Biochemist: The target is the POU-specific domain of human POU domain, class 4, transcription factor 2.

Target sequence: DVDADPRDLEAFAERFKQRRIKLGVTQADVGSALANLKIPGVGSLSQSTICRFESLTLSHNNMIALKPILQAWLEEAE

Starting minibinder: QIRRLERLIRLFEELLRMLQRYRRRQARRRRKAKGGLLETAEEEALVEPDGPGDRAADEELDRFFDNAIQNLTRYLRELEAANQ

The two are predicted to dock like this:
């Protein structure tokens, strides 16, 4: 799976962080906003989990699984 | 609006498929690491450990992903049934 490539995760996390900052939203704001994506069953996440995603300190499997949800948030915000 | 919803449904199907595959991999790794036996050093190297992480974040994400899988499965089944 290409999604398992560590370089892709690092690049996405950096891009996500830069976009969040440019939009003027906090990590807590992003975590809360996930519940508004209208994806069935997707609720909110804590600030610390978003922080760990941006710093690549979640487990590898958690990074891979969370990425598409955070990408959906980025696409809605743009 | 309807076209945007149809695209989102396709993305939901792909997301569900990926999350189910991820959960199967996670379960397999736990069996190999805790209940199964790794046969050789090469097999051990192929089993990627979960990286360092906060247990609270892991527990939060386990519930988050389980909830998403359950609701996406139900939503897509109900949508399929309504189209028949």
């Amino acid at each position: 799976d290409v999604d398992a490539d560590p370089r892709d995760l690092e690049a996405f996390a950096e891009r996500f962080k830069q976009r969040r900052i440019k939009l003027g939203v906090t990590q807590a704001d992003v975590g809360s906003a996930l519940a508004n994506l209208k994806i069935p069953g997707v609720g909110s996440l804590s600030q610390s989990t978003i922080c760990r995603f941006e710093s690549l300190t979640l487990s590898h499997n958690n990074m891979i699984a969370l990425k598409p949800i955070l990408q959906a948030w980025l696409e809605e915000a743009e | 609006q309807i076209r945007r919803l149809e695209r989102l449904i396709r993305l939901f199907e792909e997301l569900l498929r990926m999350l189910q595959r991820y959960r199967r991999r996670q379960a397999r790794r736990r069996r190999k690491a805790k209940g199964g036996l790794l046969e050789t050093a090469e097999e051990e190297a192929l089993v990627e450990p979960d990286g360092p992480g906060d247990r609270a974040a892991d527990e939060e994400l386990d519930r988050f992903f389980d909830n998403a899988i359950q609701n996406l499965t139900r939503y897509l089944r109900e949508l399929e049934a309504a189209n028949q």

Every structure and binding outcome here comes from computation, not experiment.

The first trial is E14→Y/D58→M/F64→W. What do the old residues touch, and what happens?

Structural biologist: Binder E14, in helix 1, has no steady partner. In helix 3, D58 hydrogen-bonds to target N62, and F64 lies against target V42, G43, L45 and I69. The trio is predicted to improve binding and becomes the working design. The pose shifts, Y14 reaches target V2, and M58 only grazes target N62. W64 covers the same largely nonpolar patch, perhaps more fully, though no single swap can take the credit.

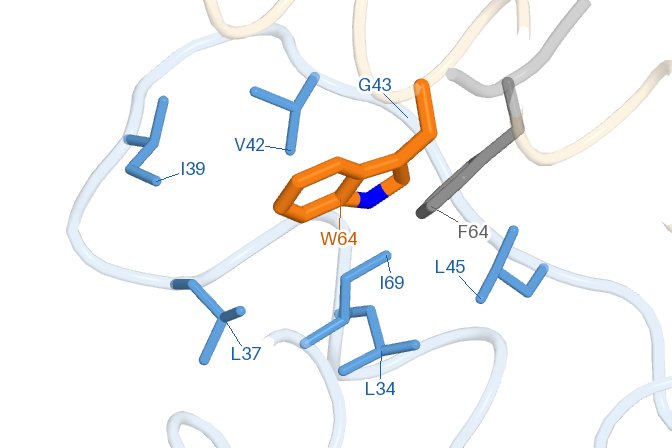
F64→W beside target V42, G43, L45 and I69, with the old side chain gray, the new one orange and target residues blue. Dashes in these pictures mark polar contacts in a single prediction; the text follows the consensus of the predictions, so the two can differ.

Biochemist: What about A68→M in helix 3, where alanine just brushes target I39 and V42?

Structural biologist: That is expected to reduce affinity, so alanine stays. Methionine reaches target G41, V42 and I69, but the binder shifts, and its Y14 and L15 lose target V2. Extra bulk here may push the binder out of its seat.

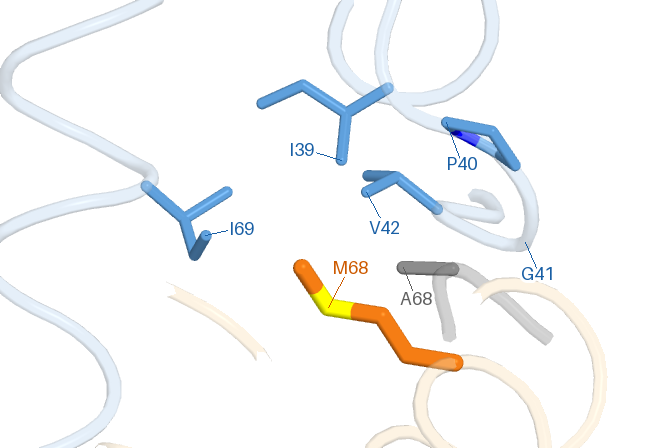
A68→M with target I39, G41, V42 and I69.

Biochemist: And L15→F/D54→S/F65→Y?

Structural biologist: Binder L15, in helix 1, touches target V2 and A65. In helix 3, D54 hydrogen-bonds to target S59 and N62, while F65 meets target A65 and I69. The set is predicted to impair binding greatly. F15 adds target P68 and Y65 bonds to the backbone of target A65, but S54 keeps only bonds involving a backbone. Losing aspartate's side-chain network may outweigh those gains.

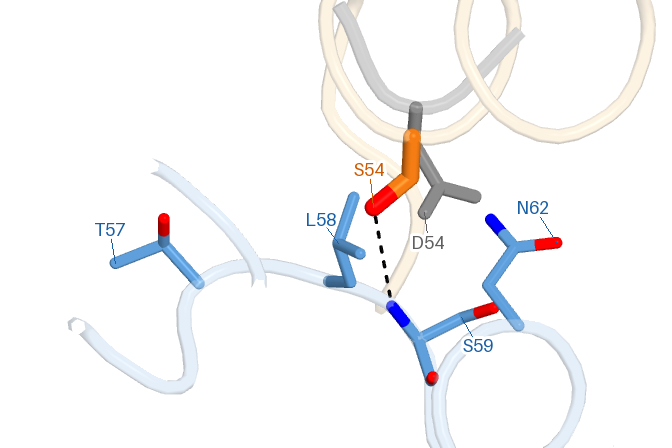
D54→S with target S59 and N62.

Biochemist: Next is W64→Y, on the patch formed by target V42, G43, L45 and I69.

Structural biologist: Affinity is expected to fall sharply, so tryptophan remains. Tyrosine touches the same residues, although binder Y14 and L15 lose target V2. I infer that the broad indole ring suits this greasy surface better than a smaller ring bearing a hydroxyl.

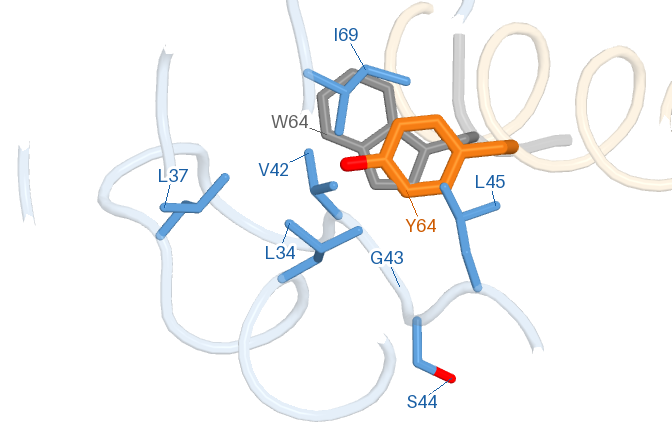
W64→Y with target V42, G43, L45 and I69.

Biochemist: Binder A57, in helix 3, rests against target T49. How does A57→E fare?

Structural biologist: It is predicted to impair binding severely. No reliable bound arrangement emerges, so there are no new contacts to read. A long, charged side chain probably fits poorly where a methyl group sat.

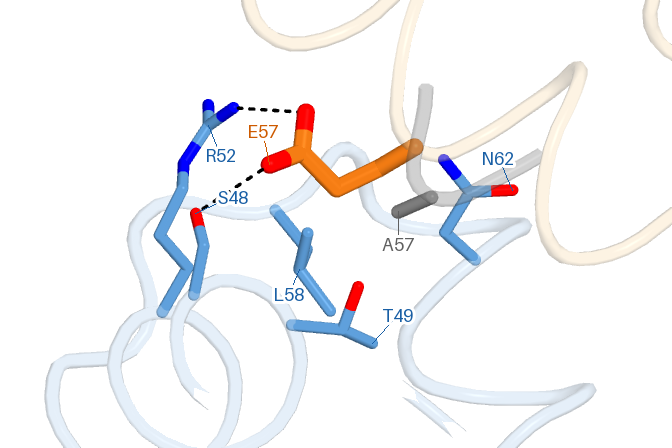
A57→E with target T49, R52 and L58.

Biochemist: What of G35→A, at a helix 1 position with no steady target contact?

Structural biologist: Predicted binding is essentially unchanged, and glycine stays. Alanine finds no partner either, which probably explains the indifference.

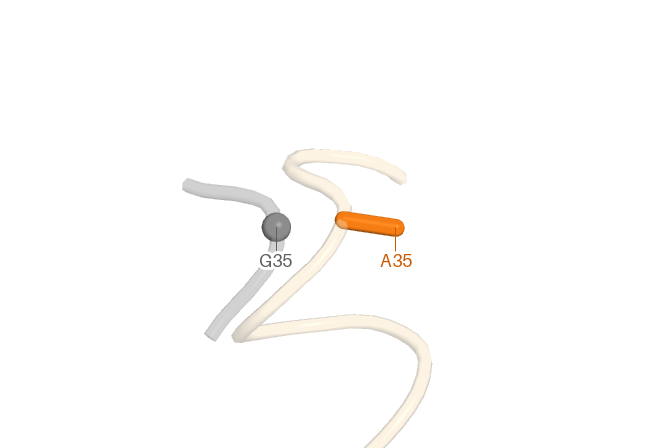
G35→A, with no target residue close enough to draw.

Biochemist: And Q70→R in helix 3, where glutamine has no lasting partner on the target?

Structural biologist: Expected affinity is about the same, so the swap is not kept. Arginine also makes no steady contact, and gains and losses elsewhere may cancel.

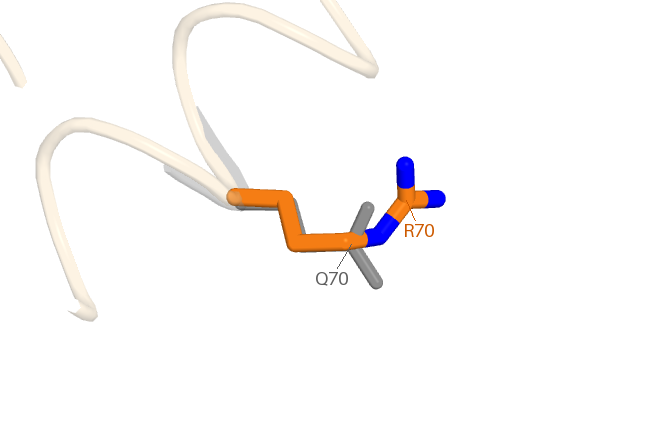
Q70→R, with no target residue near enough to show.

Biochemist: What happens with E60→W/F65→W/N67→H, all in helix 3?

Structural biologist: Binder E60 hydrogen-bonds to target S46 and T49, F65 touches target A65 and I69, and N67 grazes target G41. The combination is expected to reduce affinity greatly, and the binder cannot be placed with confidence. Lost hydrogen bonds or crowding by the large rings could be responsible.

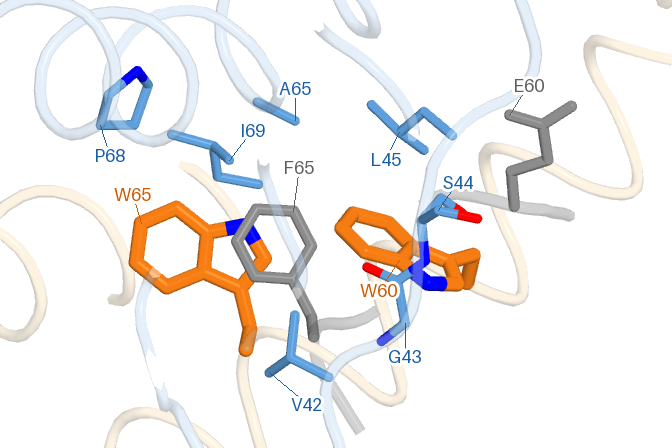
E60→W/F65→W with target L45, A65, P68 and I69.

Biochemist: Then E60→V alone, replacing that partner of target S46 and T49?

Structural biologist: It is predicted to impair binding heavily, again leaving no dependable pose. This isolates binder position 60. Valine's side chain cannot accept hydrogen bonds, suggesting that glutamate's grip on the target's hydroxyls and backbone is an anchor.

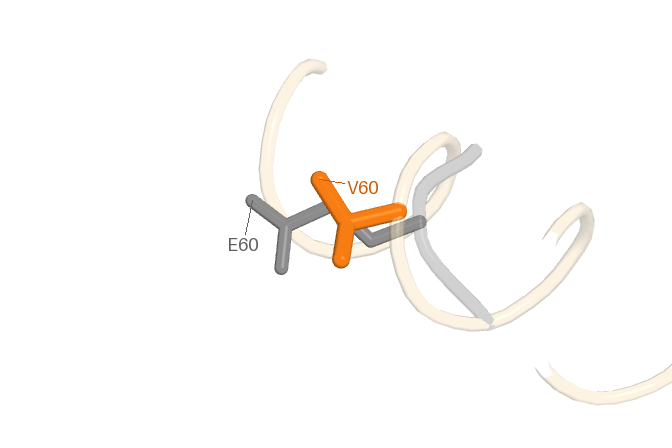
E60→V, with the old binder laid onto the new pose and no target residue close enough to draw.

Biochemist: How about Y14→F/D54→Q/E60→Y?

Structural biologist: Binder Y14 touches target V2, D54 bonds to target S59 and N62, and E60 to target S46 and T49. A large drop in affinity is predicted, with no trustworthy placement. Removing both carboxylates is a plausible cause, though the swaps cannot be separated.

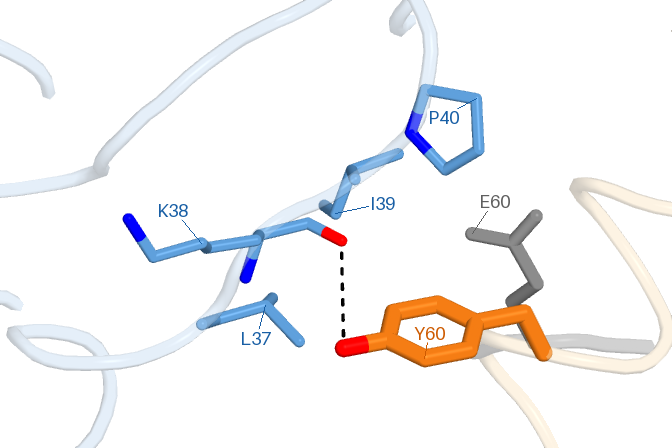
E60→Y, with the old binder laid onto the new pose, near target L37, K38, I39 and P40.

Biochemist: Next comes L11→I/Y22→N/W64→F.

Structural biologist: In binder helix 1, L11 touches target V2 and Y22 lies against target S59 and N61. W64 covers the patch around target L45. These swaps are predicted to impair binding. I11 loses its contact, N22 hydrogen-bonds to target N61, and F64 keeps the patch while adding target S44. The smaller ring at 64 may contribute, as may the lost contact at 11.

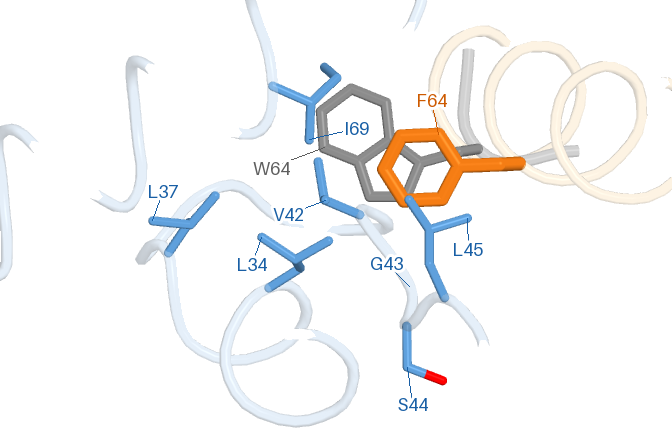
W64→F with target V42, S44, L45 and I69.

Biochemist: And R10→E/G53→E/W64→F?

Structural biologist: Binder R10, in helix 1, has no steady partner. G53, in helix 3, skims target R52, and W64 occupies its nonpolar patch. This set is expected to reduce affinity substantially. E10 stays free, F64 retains the patch, and E53 meets target R52 through packing and a backbone hydrogen bond, without a salt bridge. The pose shifts, bringing binder R4 near target K38, where like charges may repel.

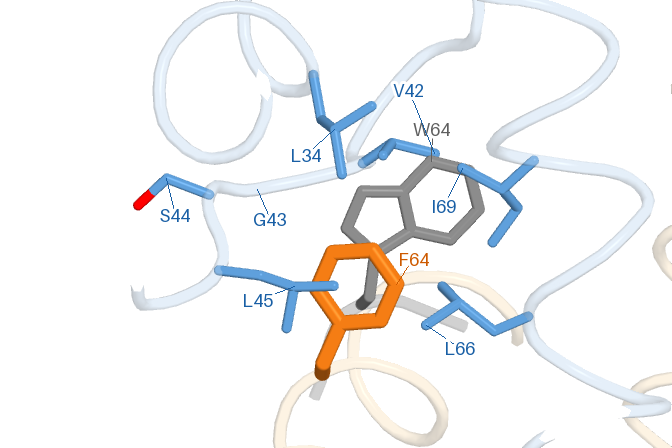
W64→F with target V42, L45, L66 and I69.

Biochemist: What does Y22→A do, given that the ring lies against target S59 and N61?

Structural biologist: It is expected to enhance affinity and joins the working design. Alanine still touches target N61. Elsewhere, binder E48 gains a hydrogen bond to the backbone of target H60, M58 settles against target N62, and L72 reaches target P40. Removing the ring may let other parts of the binder sit closer.

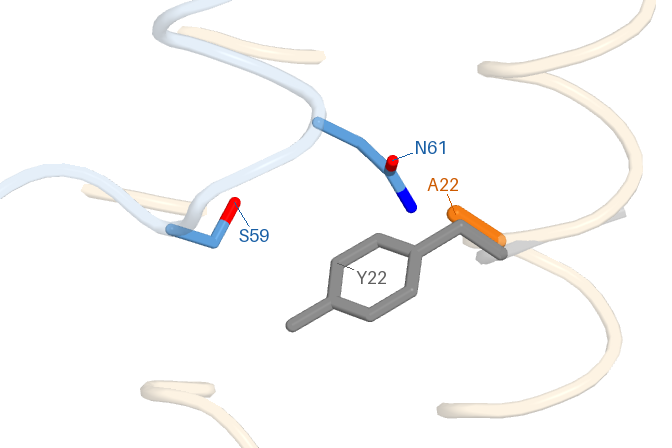
Y22→A with target S59 and N61.

Biochemist: From there, what about D54→Y/A57→Y/W64→Y?

Structural biologist: Binder D54 bonds to target S59 and N62, A57 touches target T49, and W64 now meets target G41, L45 and I69. The swaps are predicted to impair binding drastically, and no convincing pose remains. Tyrosine at 64 was already unfavorable alone, and the other rings may crowd a close-fitting polar region.

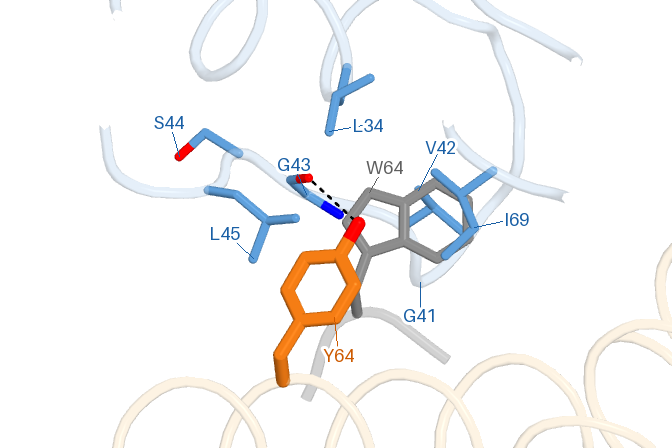
W64→Y with target G41, L45 and I69.

Biochemist: And G53→Q/D54→N/L61→Q in helix 3?

Structural biologist: Binder G53 grazes target R52, D54 holds target S59 and N62, and L61 nestles among target L45, N62 and L66. Expected affinity drops steeply, and the binder's placement is uncertain. A polar amide between target leucines could be costly, as could losing aspartate's charge.

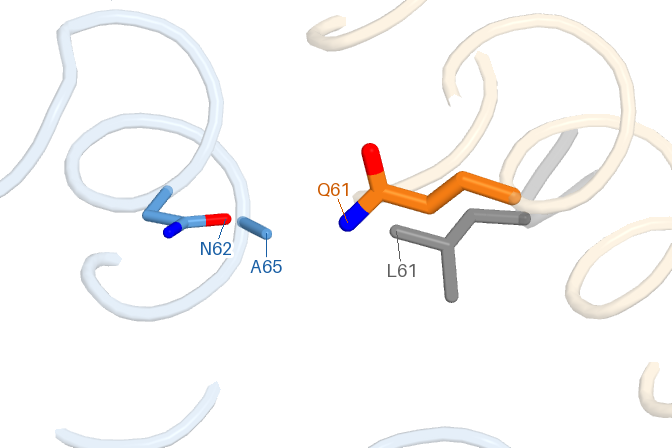
L61→Q, with the old binder laid onto the new pose, near target N62 and A65.

Biochemist: How does F12→Y/Q20→R/Q70→R fare?

Structural biologist: Binder F12, in helix 1, touches target I39, while Q20 in that helix and Q70 in helix 3 lack steady partners. The set is predicted to improve binding and is carried forward. None of the new side chains makes a lasting target contact. Binder M18 gains target A65, but the contacts do not really explain the result.

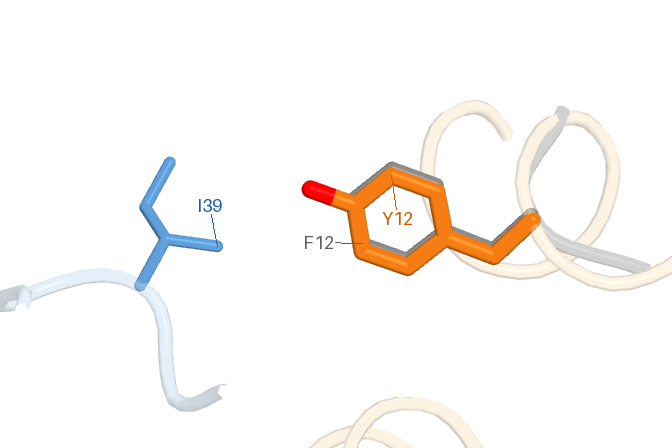
F12→Y with target I39.

Biochemist: What about L11→H/K32→A/P49→M?

Structural biologist: In binder helix 1, L11 now only brushes target V2 and K32 has no steady contact. P49, in a loop, touches target S59. Predicted binding stays about level, so the working design stands. H11 grazes target P68, A32 remains free, and M49 adds target L58. Losses elsewhere, including binder Y14's contact with target V2, may offset the gains.

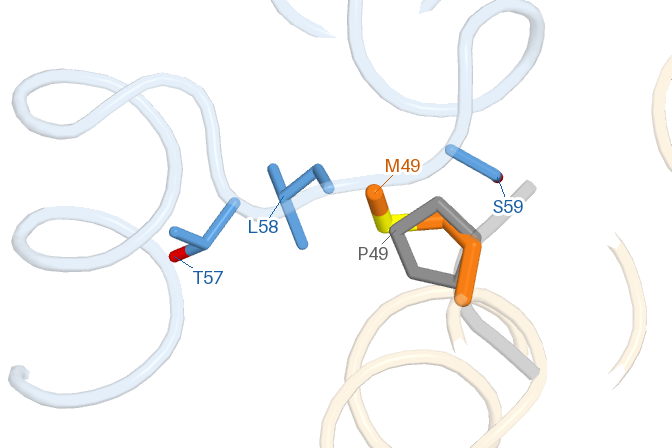
P49→M with target T57, L58 and S59.

Biochemist: And M18→L/R25→H/A68→I?

Structural biologist: In binder helix 1, M18 lies across target N61, I64 and A65, and R25 skims target N61. A68 lightly touches target P40 and G41. The trio is expected to reduce affinity sharply. In a shifted pose, L18 meets target A65 and P68, H25 hydrogen-bonds to target N61, and I68 presses on target G41 and V42. As with methionine, bulk at binder position 68 may displace the binder.

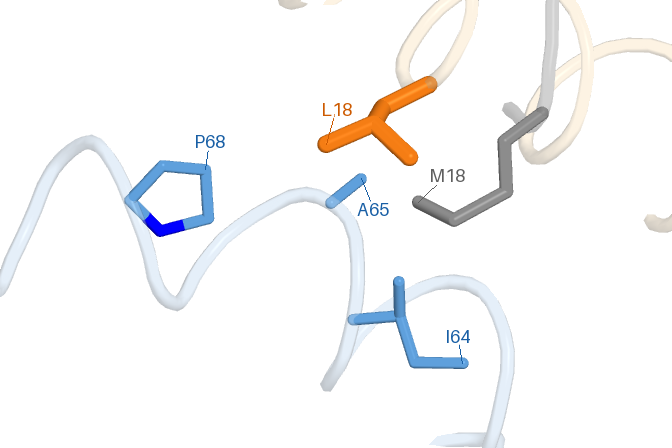
M18→L, with the old binder laid onto the new pose, near target I64, A65 and P68.

Biochemist: Which design ranks best overall?

Structural biologist: The one carrying F12→Y/E14→Y/Q20→R/Y22→A/D58→M/F64→W/Q70→R, which is predicted to bind far better than the start and has a confidently modelled interface.

Its sequence: QIRRLERLIRLYEYLLRMLRRARRRQARRRRKAKGGLLETAEEEALVEPDGPGDRAAMEELDRWFDNAIRNLTRYLRELEAANQ

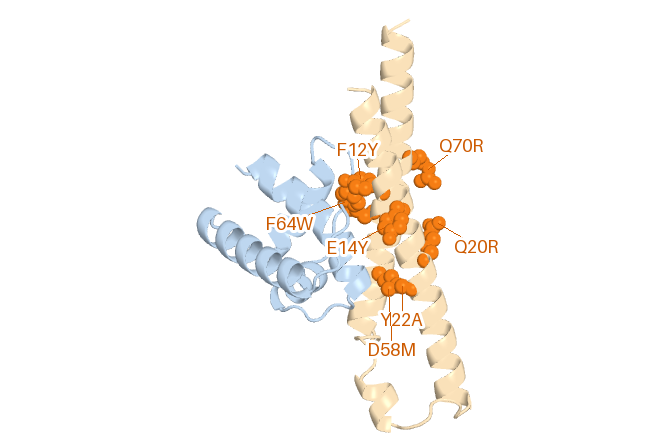
The whole final complex, with the target pale blue, the binder pale orange and side chains that differ from the start as orange spheres.

Biochemist: So what does this target want from a binder?

Structural biologist: The predictions favor a binder whose helix 3 combines nonpolar packing with acidic hydrogen-bond acceptors. Tryptophan at 64 covers target L45 and I69, flanked by binder L61 and F65. Glutamate at 60 holds target S46 and T49, and aspartate at 54 holds target S59 and N62. Single swaps support the choices at 60 and 64, whereas 54, 61 and 65 change only in combinations.

On binder helix 1, Y14 meets target V2, while L15, M18 and L19 supply nonpolar packing around target N61 and A65. Small residues matter too, with alanine favored at binder positions 22, 57 and 68. The predictions argue against removing either acidic anchor, shrinking the ring at 64, or putting long or bulky side chains where those alanines sit.